The target was 3-dehydroquinate dehydratase, an enzyme of the shikimate pathway to aromatic amino acids. Its binding site spanned several helices and loops, mixing charged, polar and nonpolar side chains.

Target sequence: MTTVLVLNGPNLDRLGRREPEIYGSTTYDDLVTLVETQATELGMTAVVRQSNSEGQLLEWLHHAADAGDPVILNAGALTHTSIALRDACAELKAPLIEVHISNVHAREEFRHHSYLSGVATGVIVGLGIQGYLLALRYLATLETTLDQP

Starting 94-residue minibinder: SSEEEEKYGGYGSLNDKEIEKFLKEARKILEKMSLKQLRRDYEDTKDDYEFFKEYYKEEKDKMPEKEKKRNKNLIKLYSKLMKEIEKAIKRKEQ

This is the structural model for those sequences.
């Protein structure tokens, strides 16, 4: 059974707690439940992590690289600023799906640049929490393909 | 060099001239945003500002001087952007 690391950067733990009319009412705990449930239904195990610490995110990415685990990553603001995260992502041996809840391309121009997208297998933006679930579904198709030589 | 440029992110050194250029471009986008979008953008920008301030406070003793300068300038950019968003909100609230 494939383990998928679902990794969330700074401030994603505040999901659903600030301005619910603006951000929606889905909390971070709701996100974790939805991701874990969907992964199980697809025959995978999701390990969902969040940190505001770049160093902690790097340690989790290094572990995923060593283990050969696929990764779904929403790096928050570090998306636009962290070369260190990009370098850690480049060490991954399995697919990386970059996810953003909002459509960053409809916001300030400095948010359009991602250090991660050049090393990611794919990018999903602007589809809310469903972006994580779609990434899981994509990864599940690869497990079927990779298991059939 | 391109390695140093990549290490310091897409904003380069972010001197005061570059910050004002980013704010000028940001104002164009902010003018197009609805009041709901502006309020969301303000809260996101505030969260990012507070994150980068705490990150710098905790990590500065481990940073090379170029990285320190880049982080201080990034904090300045976010601070000024919050003010620009507040101005845009006030204009839309009437």
């Amino acid at each position: 059974m494939t383990t998928v690391l679902v990794l969330n950067g700074p401030n994603l733990d505040r999901l659903g707690r600030r301005e619910p009319e603006i951000y929606g009412s889905t909390t971070y705990d709701d996100l974790v439940t939805l991701v874990e449930t969907q992964a199980t239904e697809l025959g995978m195990t999701a390990v969902v992590r969040q940190s505001n610490s770049e160093g902690q995110l790097l340690e989790w990415l290094h572990h995923a690289a060593d283990a050969g685990d696929p990764v779904i990553l929403n790096a928050g603001a570090l998306t636009h600023t962290s070369i260190a995260l990009r370098d850690a992502c480049a060490e991954l041996k399995a697919p990386l799906i970059e996810v953003h809840i909002s459509n960053v391309h409809a916001r300030e121009e400095f948010r359009h640049h991602s250090y991660l997208s050049g090393v990611a297998t794919g990018v999903i933006v602007g589809l809310g929490i469903q972006g994580y679930l779609l990434a899981l579904r994509y990864l599940a198709t690869l497990e079927t393909t990779l298991d059939q030589p | 060099s391109s390695e140093e440029e990549e290490k310091y992110g897409g904003y380069g050194s972010l001197n005061d001239k570059e910050i004002e250029k980013f704010l000028k471009e940001a104002r164009k986008i902010l003018e197009k945003m609805s009041l709901k979008q502006l309020r969301r953008d303000y809260e996101d920008t505030k969260d990012d500002y507070e994150f980068f301030k705490e990150y710098y406070k905790e990590e500065k003793d481990k940073m090379p001087e170029k990285e320190k300068k880049r982080n201080k300038n990034l904090i300045k950019l976010y601070s000024k952007l919050m003010k620009e968003i507040e101005k845009a909100i006030k204009r839309k609230e009437q």

All structures and binding outcomes came from computed models of the complex, and none was measured. Each variant was compared with its parent, the best design up to that point.

## Variant 1: Leu74Met

Leu74, in the binder's fourth helix, rested against target Thr81. Once Leu74Met was introduced, the binder was predicted to bind about as before. Methionine kept the contact, suggesting that either nonpolar side chain could serve, although binder Tyr11 lost a hydrogen bond to the backbone of target Phe110. The starting design remained the parent.

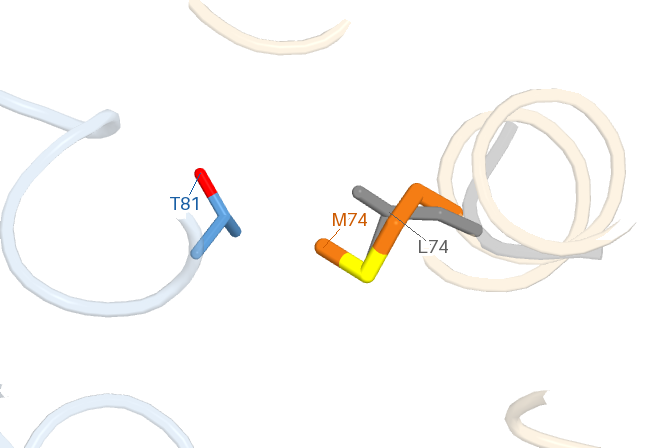
Leu74Met beside target Thr81, with the old side chain in gray, the new one in orange and the target in blue. Here and below, any dashes link polar atoms that lie close in one sampled model; the text follows the consensus of the predictions, so the two can differ.

## Variant 2: Met33Ala + Asp47Glu

Met33, in a binder loop, grazed target Ala106 and Arg107. Asp47, in the third helix, formed salt bridges with target Arg14 and Arg18 and a hydrogen bond from its backbone to Asn11. Against the parent, the pair lost heavily on predicted binding and was dropped. The binder could no longer be placed reliably. A longer acid may have fitted poorly, or removing methionine may have unsettled the binder, but neither change was tested alone.

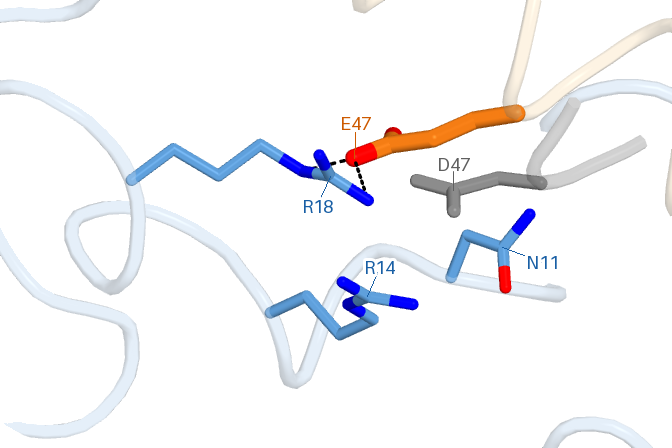
Asp47Glu with target Asn11, Arg14 and Arg18.

## Variant 3: Glu43Gly

Binder Glu43, in the third helix, touched target Tyr23 and lay near the similarly charged Glu19. Engineered into the parent, Glu43Gly roughly preserved modelled binding and was not kept. The glycine backbone hydrogen-bonded to target Arg18, and binder Lys36 reached target Ile22. Relief from repulsion may have been offset by lost packing and glycine's poor helix propensity.

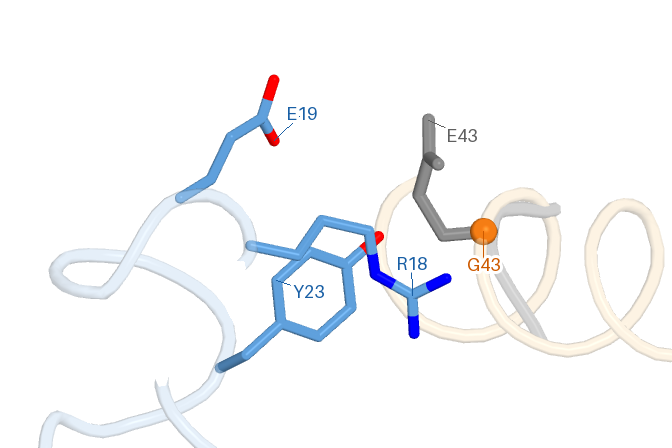
Glu43Gly with target Arg18, Glu19 and Tyr23.

## Variant 4: Arg91Glu

Arg91, late in the binder's fourth helix, had no lasting contact with the target. With Arg91Glu in place, the binder was expected to bind much as before, and the parent stood. Glutamate found no partner either, which probably explained why reversing the charge mattered little. Elsewhere, binder Lys36 again met target Ile22.

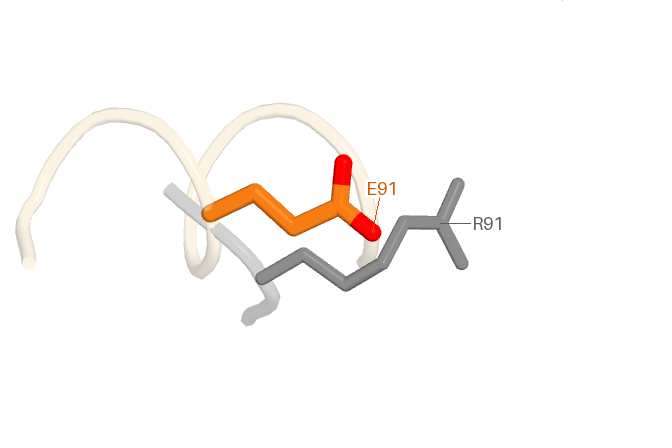
Arg91Glu, with no target residue near enough to draw.

## Variant 5: Phe22Glu + Leu30Tyr

In the binder's second helix, Phe22 lay against target Phe110, while Leu30 only brushed target Glu108. Against the parent, the pair won on predicted binding and was carried forward.

Tyr30 both leaned on Glu108 and hydrogen-bonded to it. Glu22 still touched Phe110, despite approaching the negative charge of target Glu109, and binder Lys36 gained contact with target Ile22. Tyrosine's reach and hydroxyl plausibly suited an acidic neighbour better than leucine did, though the gain could not be assigned to either substitution.

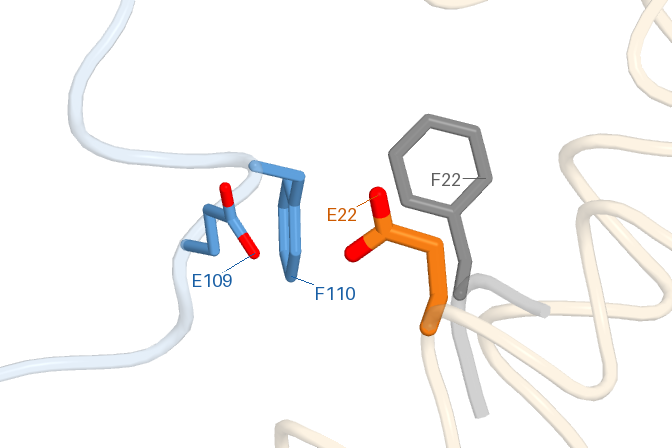
Phe22Glu with target Glu109 and Phe110.

## Variant 6: Gln37Lys

Gln37, in the binder's third helix, lacked a consistent target partner. Built into the parent, Gln37Lys left computed binding about level and was not retained. Lysine also made no stable contact, so its added charge apparently had little to act on.

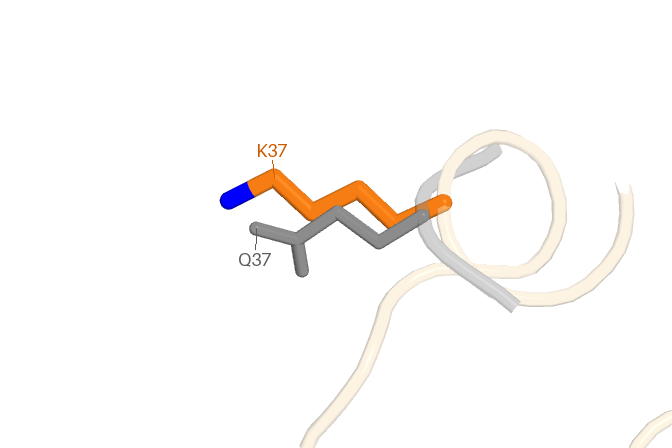
Gln37Lys, with no target residue close enough to show.

## Variant 7: Phe51Lys

Phe51, in the binder's third helix, nestled against target Pro10 and Leu78. Once Phe51Lys was made, the binder was predicted to bind far more loosely, so phenylalanine stayed. No dependable arrangement of the complex emerged. The likely cause was the exchange of a broad nonpolar ring for a flexible, charged chain at a hydrophobic patch.

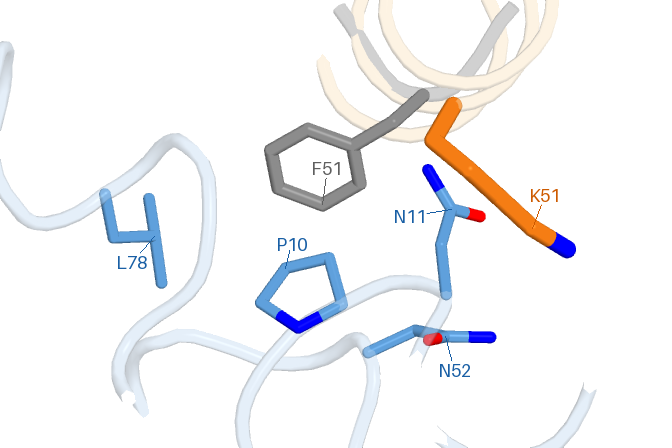
Phe51Lys with target Pro10, Asn11, Asn52 and Leu78.

## Variant 8: Leu74Ile + Tyr78Asp

In the parent's fourth helix, Leu74 now only skimmed target Thr81, while Tyr78 pressed on target Phe110. Against the parent, the pair lost on modelled binding and was discarded.

Ile74 met Thr81 more fully, but Asp78 scarcely reached target Phe110 and Arg111. Binder Arg70 gained a hydrogen bond to the Thr81 backbone, and binder Leu77 met Phe110. Losing the aromatic ring may have outweighed these gains, although the isoleucine could also have contributed.

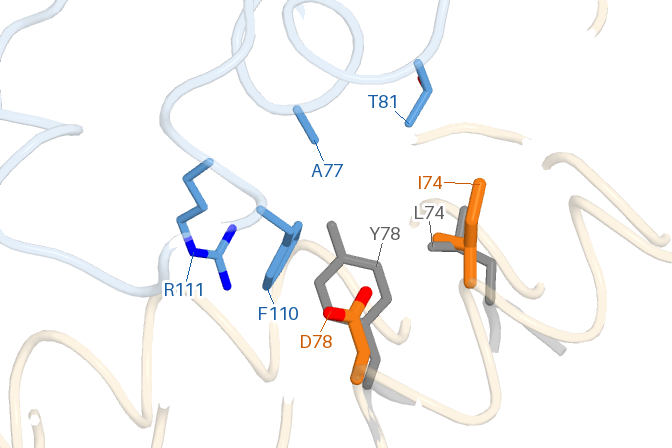
Tyr78Asp and Leu74Ile with target Ala77, Thr81, Phe110 and Arg111.

## Variant 9: Asp44Glu + Phe51Asp

Along the binder's third helix, Asp44 formed a salt bridge with target Arg107, and Phe51 covered target Pro10 and Leu78. Engineered into the parent, the pair greatly loosened predicted binding and was rejected. The binder's placement became uncertain. As with lysine, a charge at position 51 probably suited the nonpolar patch badly, while the separate effect of lengthening Asp44 remained unknown.

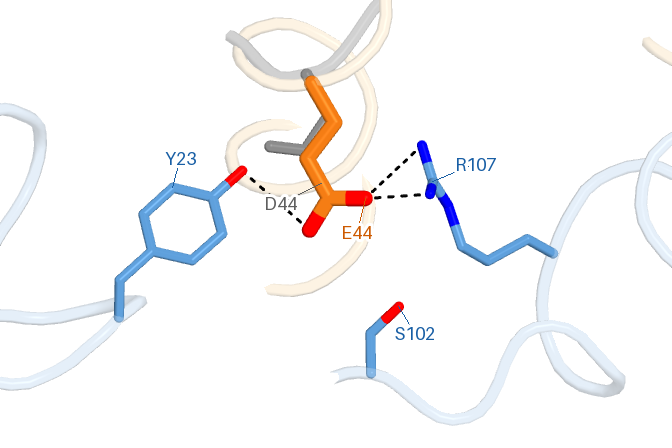
Asp44Glu with target Tyr23, Ser102 and Arg107.

## Variant 10: Tyr55Leu

Tyr55, farther along the binder's third helix, made only glancing contact with target Glu54. Once Tyr55Leu was introduced, expected binding stayed about the same. Leucine had no regular partner, and binder Gly9 lost its backbone hydrogen bond to target Tyr115. Tyrosine seemed to contribute little in this parent, but without an improvement it remained.

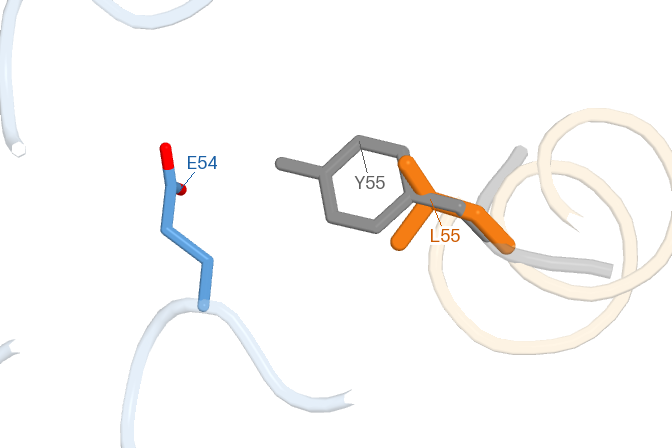
Tyr55Leu with target Glu54.

## Variant 11: Phe51Gln

Binder Phe51 still sat on target Pro10 and Leu78. Against the parent, Phe51Gln lost by a wide margin on predicted binding and was set aside. Glutamine touched Pro10 and hydrogen-bonded to the backbone of target Asn52, but gave up Leu78. Since even a neutral replacement fared badly, the ring's nonpolar surface was probably what mattered, and a new hydrogen bond did not make up for it.

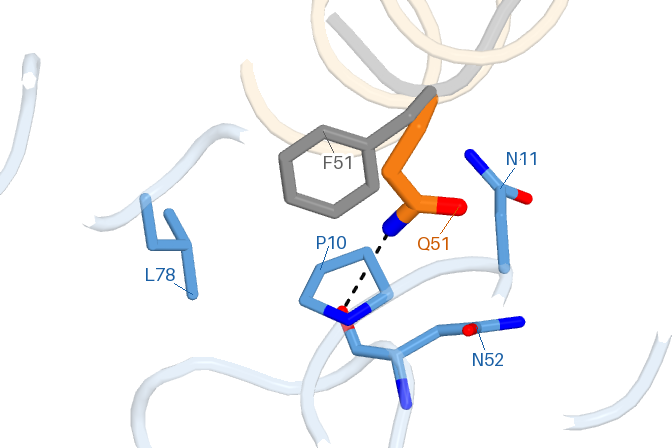
Phe51Gln with target Pro10, Asn11, Asn52 and Leu78.

## Variant 12: Phe52Met

The neighbouring binder residue, Phe52, contacted target Ala77 and Thr81. Placed in the parent, Phe52Met tightened computed binding and was carried forward.

Methionine kept only Thr81, but binder Phe51 now reached Ala77, and binder Tyr55 settled against target Glu54 and Leu78. Binder Gly9 lost its hydrogen bond to target Tyr115, and binder Asp47 its packing against target Asn11. A slimmer, more flexible side chain may have let the nearby rings seat better, so the benefit could have come through its neighbours.

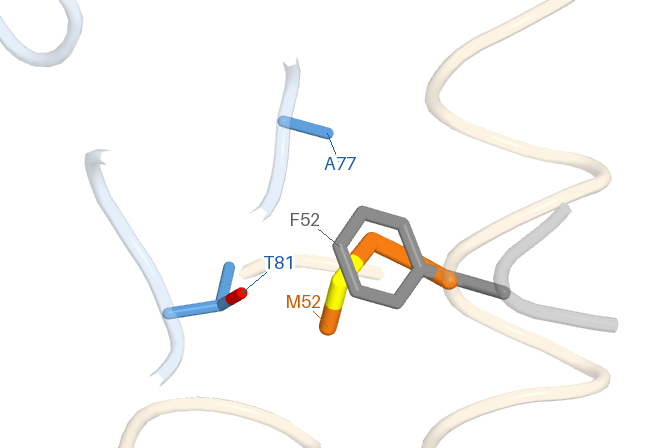
Phe52Met with target Ala77 and Thr81.

## Variant 13: Tyr11Val + Thr45Val

Tyr11, in a binder loop, touched target His113 and hydrogen-bonded to the backbone of Phe110. Thr45, in the binder's third helix, hydrogen-bonded to target Arg111. Once both valines were adopted, the binder was predicted to bind more tightly and became the parent.

Both hydrogen bonds disappeared, as did those from binder Asp44 to target Tyr23 and binder Asp47 to target Asn11. Val11 retained His113, while Val45 lightly brushed target Glu108 and Arg111. However, binder Asp41 gained a salt bridge with Arg111, and binder Asn71 met target Thr81. This rearrangement may have helped, but the contacts did not clearly explain the gain or single out either valine.

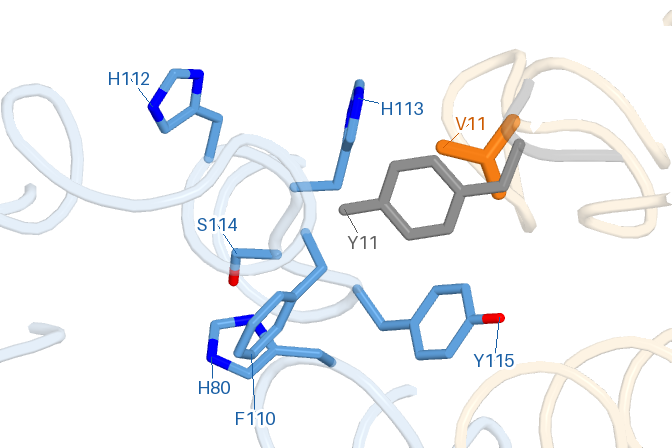
Tyr11Val with target His80, Phe110, His112, His113, Ser114 and Tyr115.

## Variant 14: Glu67Val

Glu67, in the binder's fourth helix, lay against target Ser82 and Ile83 and hydrogen-bonded to the latter's backbone. Against the parent, Glu67Val won on modelled binding and was kept. Valine retained the Ile83 packing, and binder Pro64 joined it there. A small nonpolar side chain probably matched isoleucine better than a carboxylate, which is costly to withdraw from water.

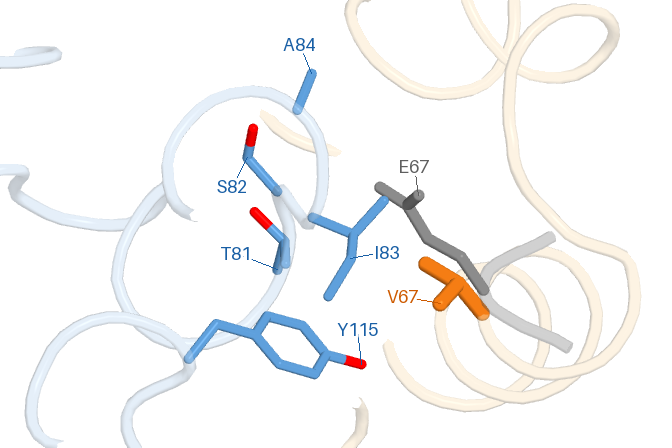
Glu67Val with target Thr81, Ser82, Ile83, Ala84 and Tyr115.

## Variant 15: Val67Glu + Tyr78Phe

In the binder's fourth helix, Val67 touched target Ile83, while Tyr78 rested on target Phe110 and by now hydrogen-bonded to His80. Engineered into the parent, the pair loosened predicted binding and was not kept.

Glu67 recovered its hydrogen bond to the Ile83 backbone, and Phe78 held Phe110 but lacked the hydroxyl for His80. Binder Lys7 left Ile83, binder Tyr55 left target Thr81, and salt bridges shifted along the third helix. Undoing the favourable valine likely contributed to the loss, leaving the hydroxyl's own value unresolved.

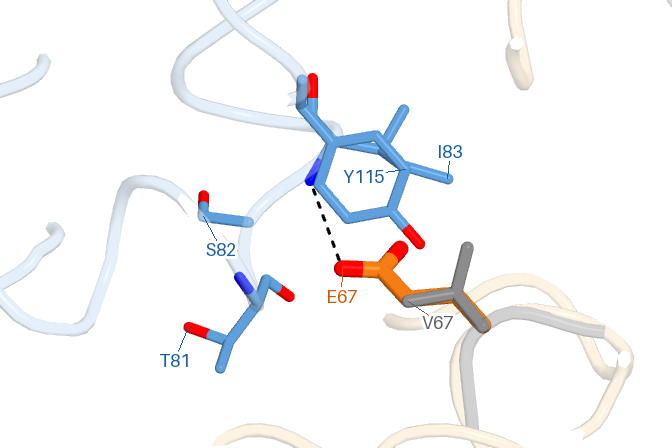
Val67Glu with target Thr81, Ser82, Ile83 and Tyr115.

## Variant 16: Asp47Asn

Asp47, in the binder's third helix, touched target Asn11 and formed a salt bridge with target Arg18. With Asp47Asn in place, the binder was expected to bind about as before, and the parent stood. Asparagine kept Asn11 without the salt bridge, suggesting that charge here was dispensable when size was preserved.

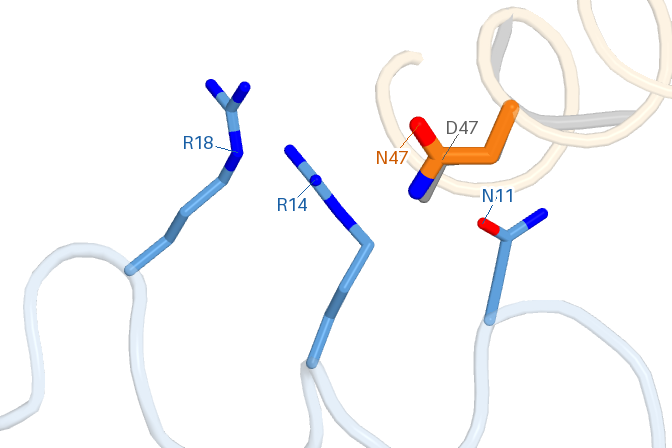
Asp47Asn with target Asn11, Arg14 and Arg18.

## The resulting design and the target's preferences

Variant 14 was the best overall, with far better predicted binding than the start. It combined Tyr11Val + Phe22Glu + Leu30Tyr + Thr45Val + Phe52Met + Glu67Val.

Final sequence: SSEEEEKYGGVGSLNDKEIEKELKEARKIYEKMSLKQLRRDYEDVKDDYEFMKEYYKEEKDKMPEKVKKRNKNLIKLYSKLMKEIEKAIKRKEQ

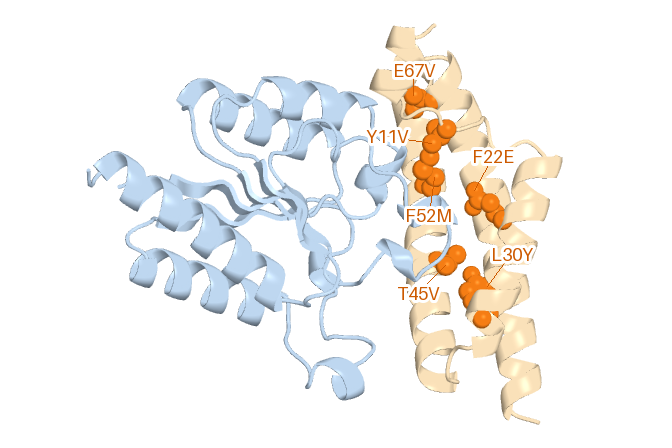
The final complex, with the target in pale blue, the binder in pale orange and side chains that differ from the start as orange spheres.

Most clearly, the predictions favoured phenylalanine at binder position 51, against target Pro10, Ala77 and Leu78. They also favoured flexible methionine at 52 beside target Thr81 and small, nonpolar valine at 67 against target Ile83. Tyrosine at 78 by target Phe110 and His80, tyrosine at 30 by target Glu108, glutamate at 22 and valines at 11 and 45 had support only from paired substitutions.

Binder Asp41, Asp44 and Asp48 complemented target Arg107 and Arg111, though none was tested alone, whereas the acids at 43 and 47 each appeared expendable. Single changes at 37, 55, 74 and 91 made little difference. The predictions argued against charged or polar replacements for binder Phe51 and, less certainly, against aspartate at 78 and either half of Met33Ala + Asp47Glu. Overall, they favoured well-fitted nonpolar contacts, even at the price of a hydrogen bond.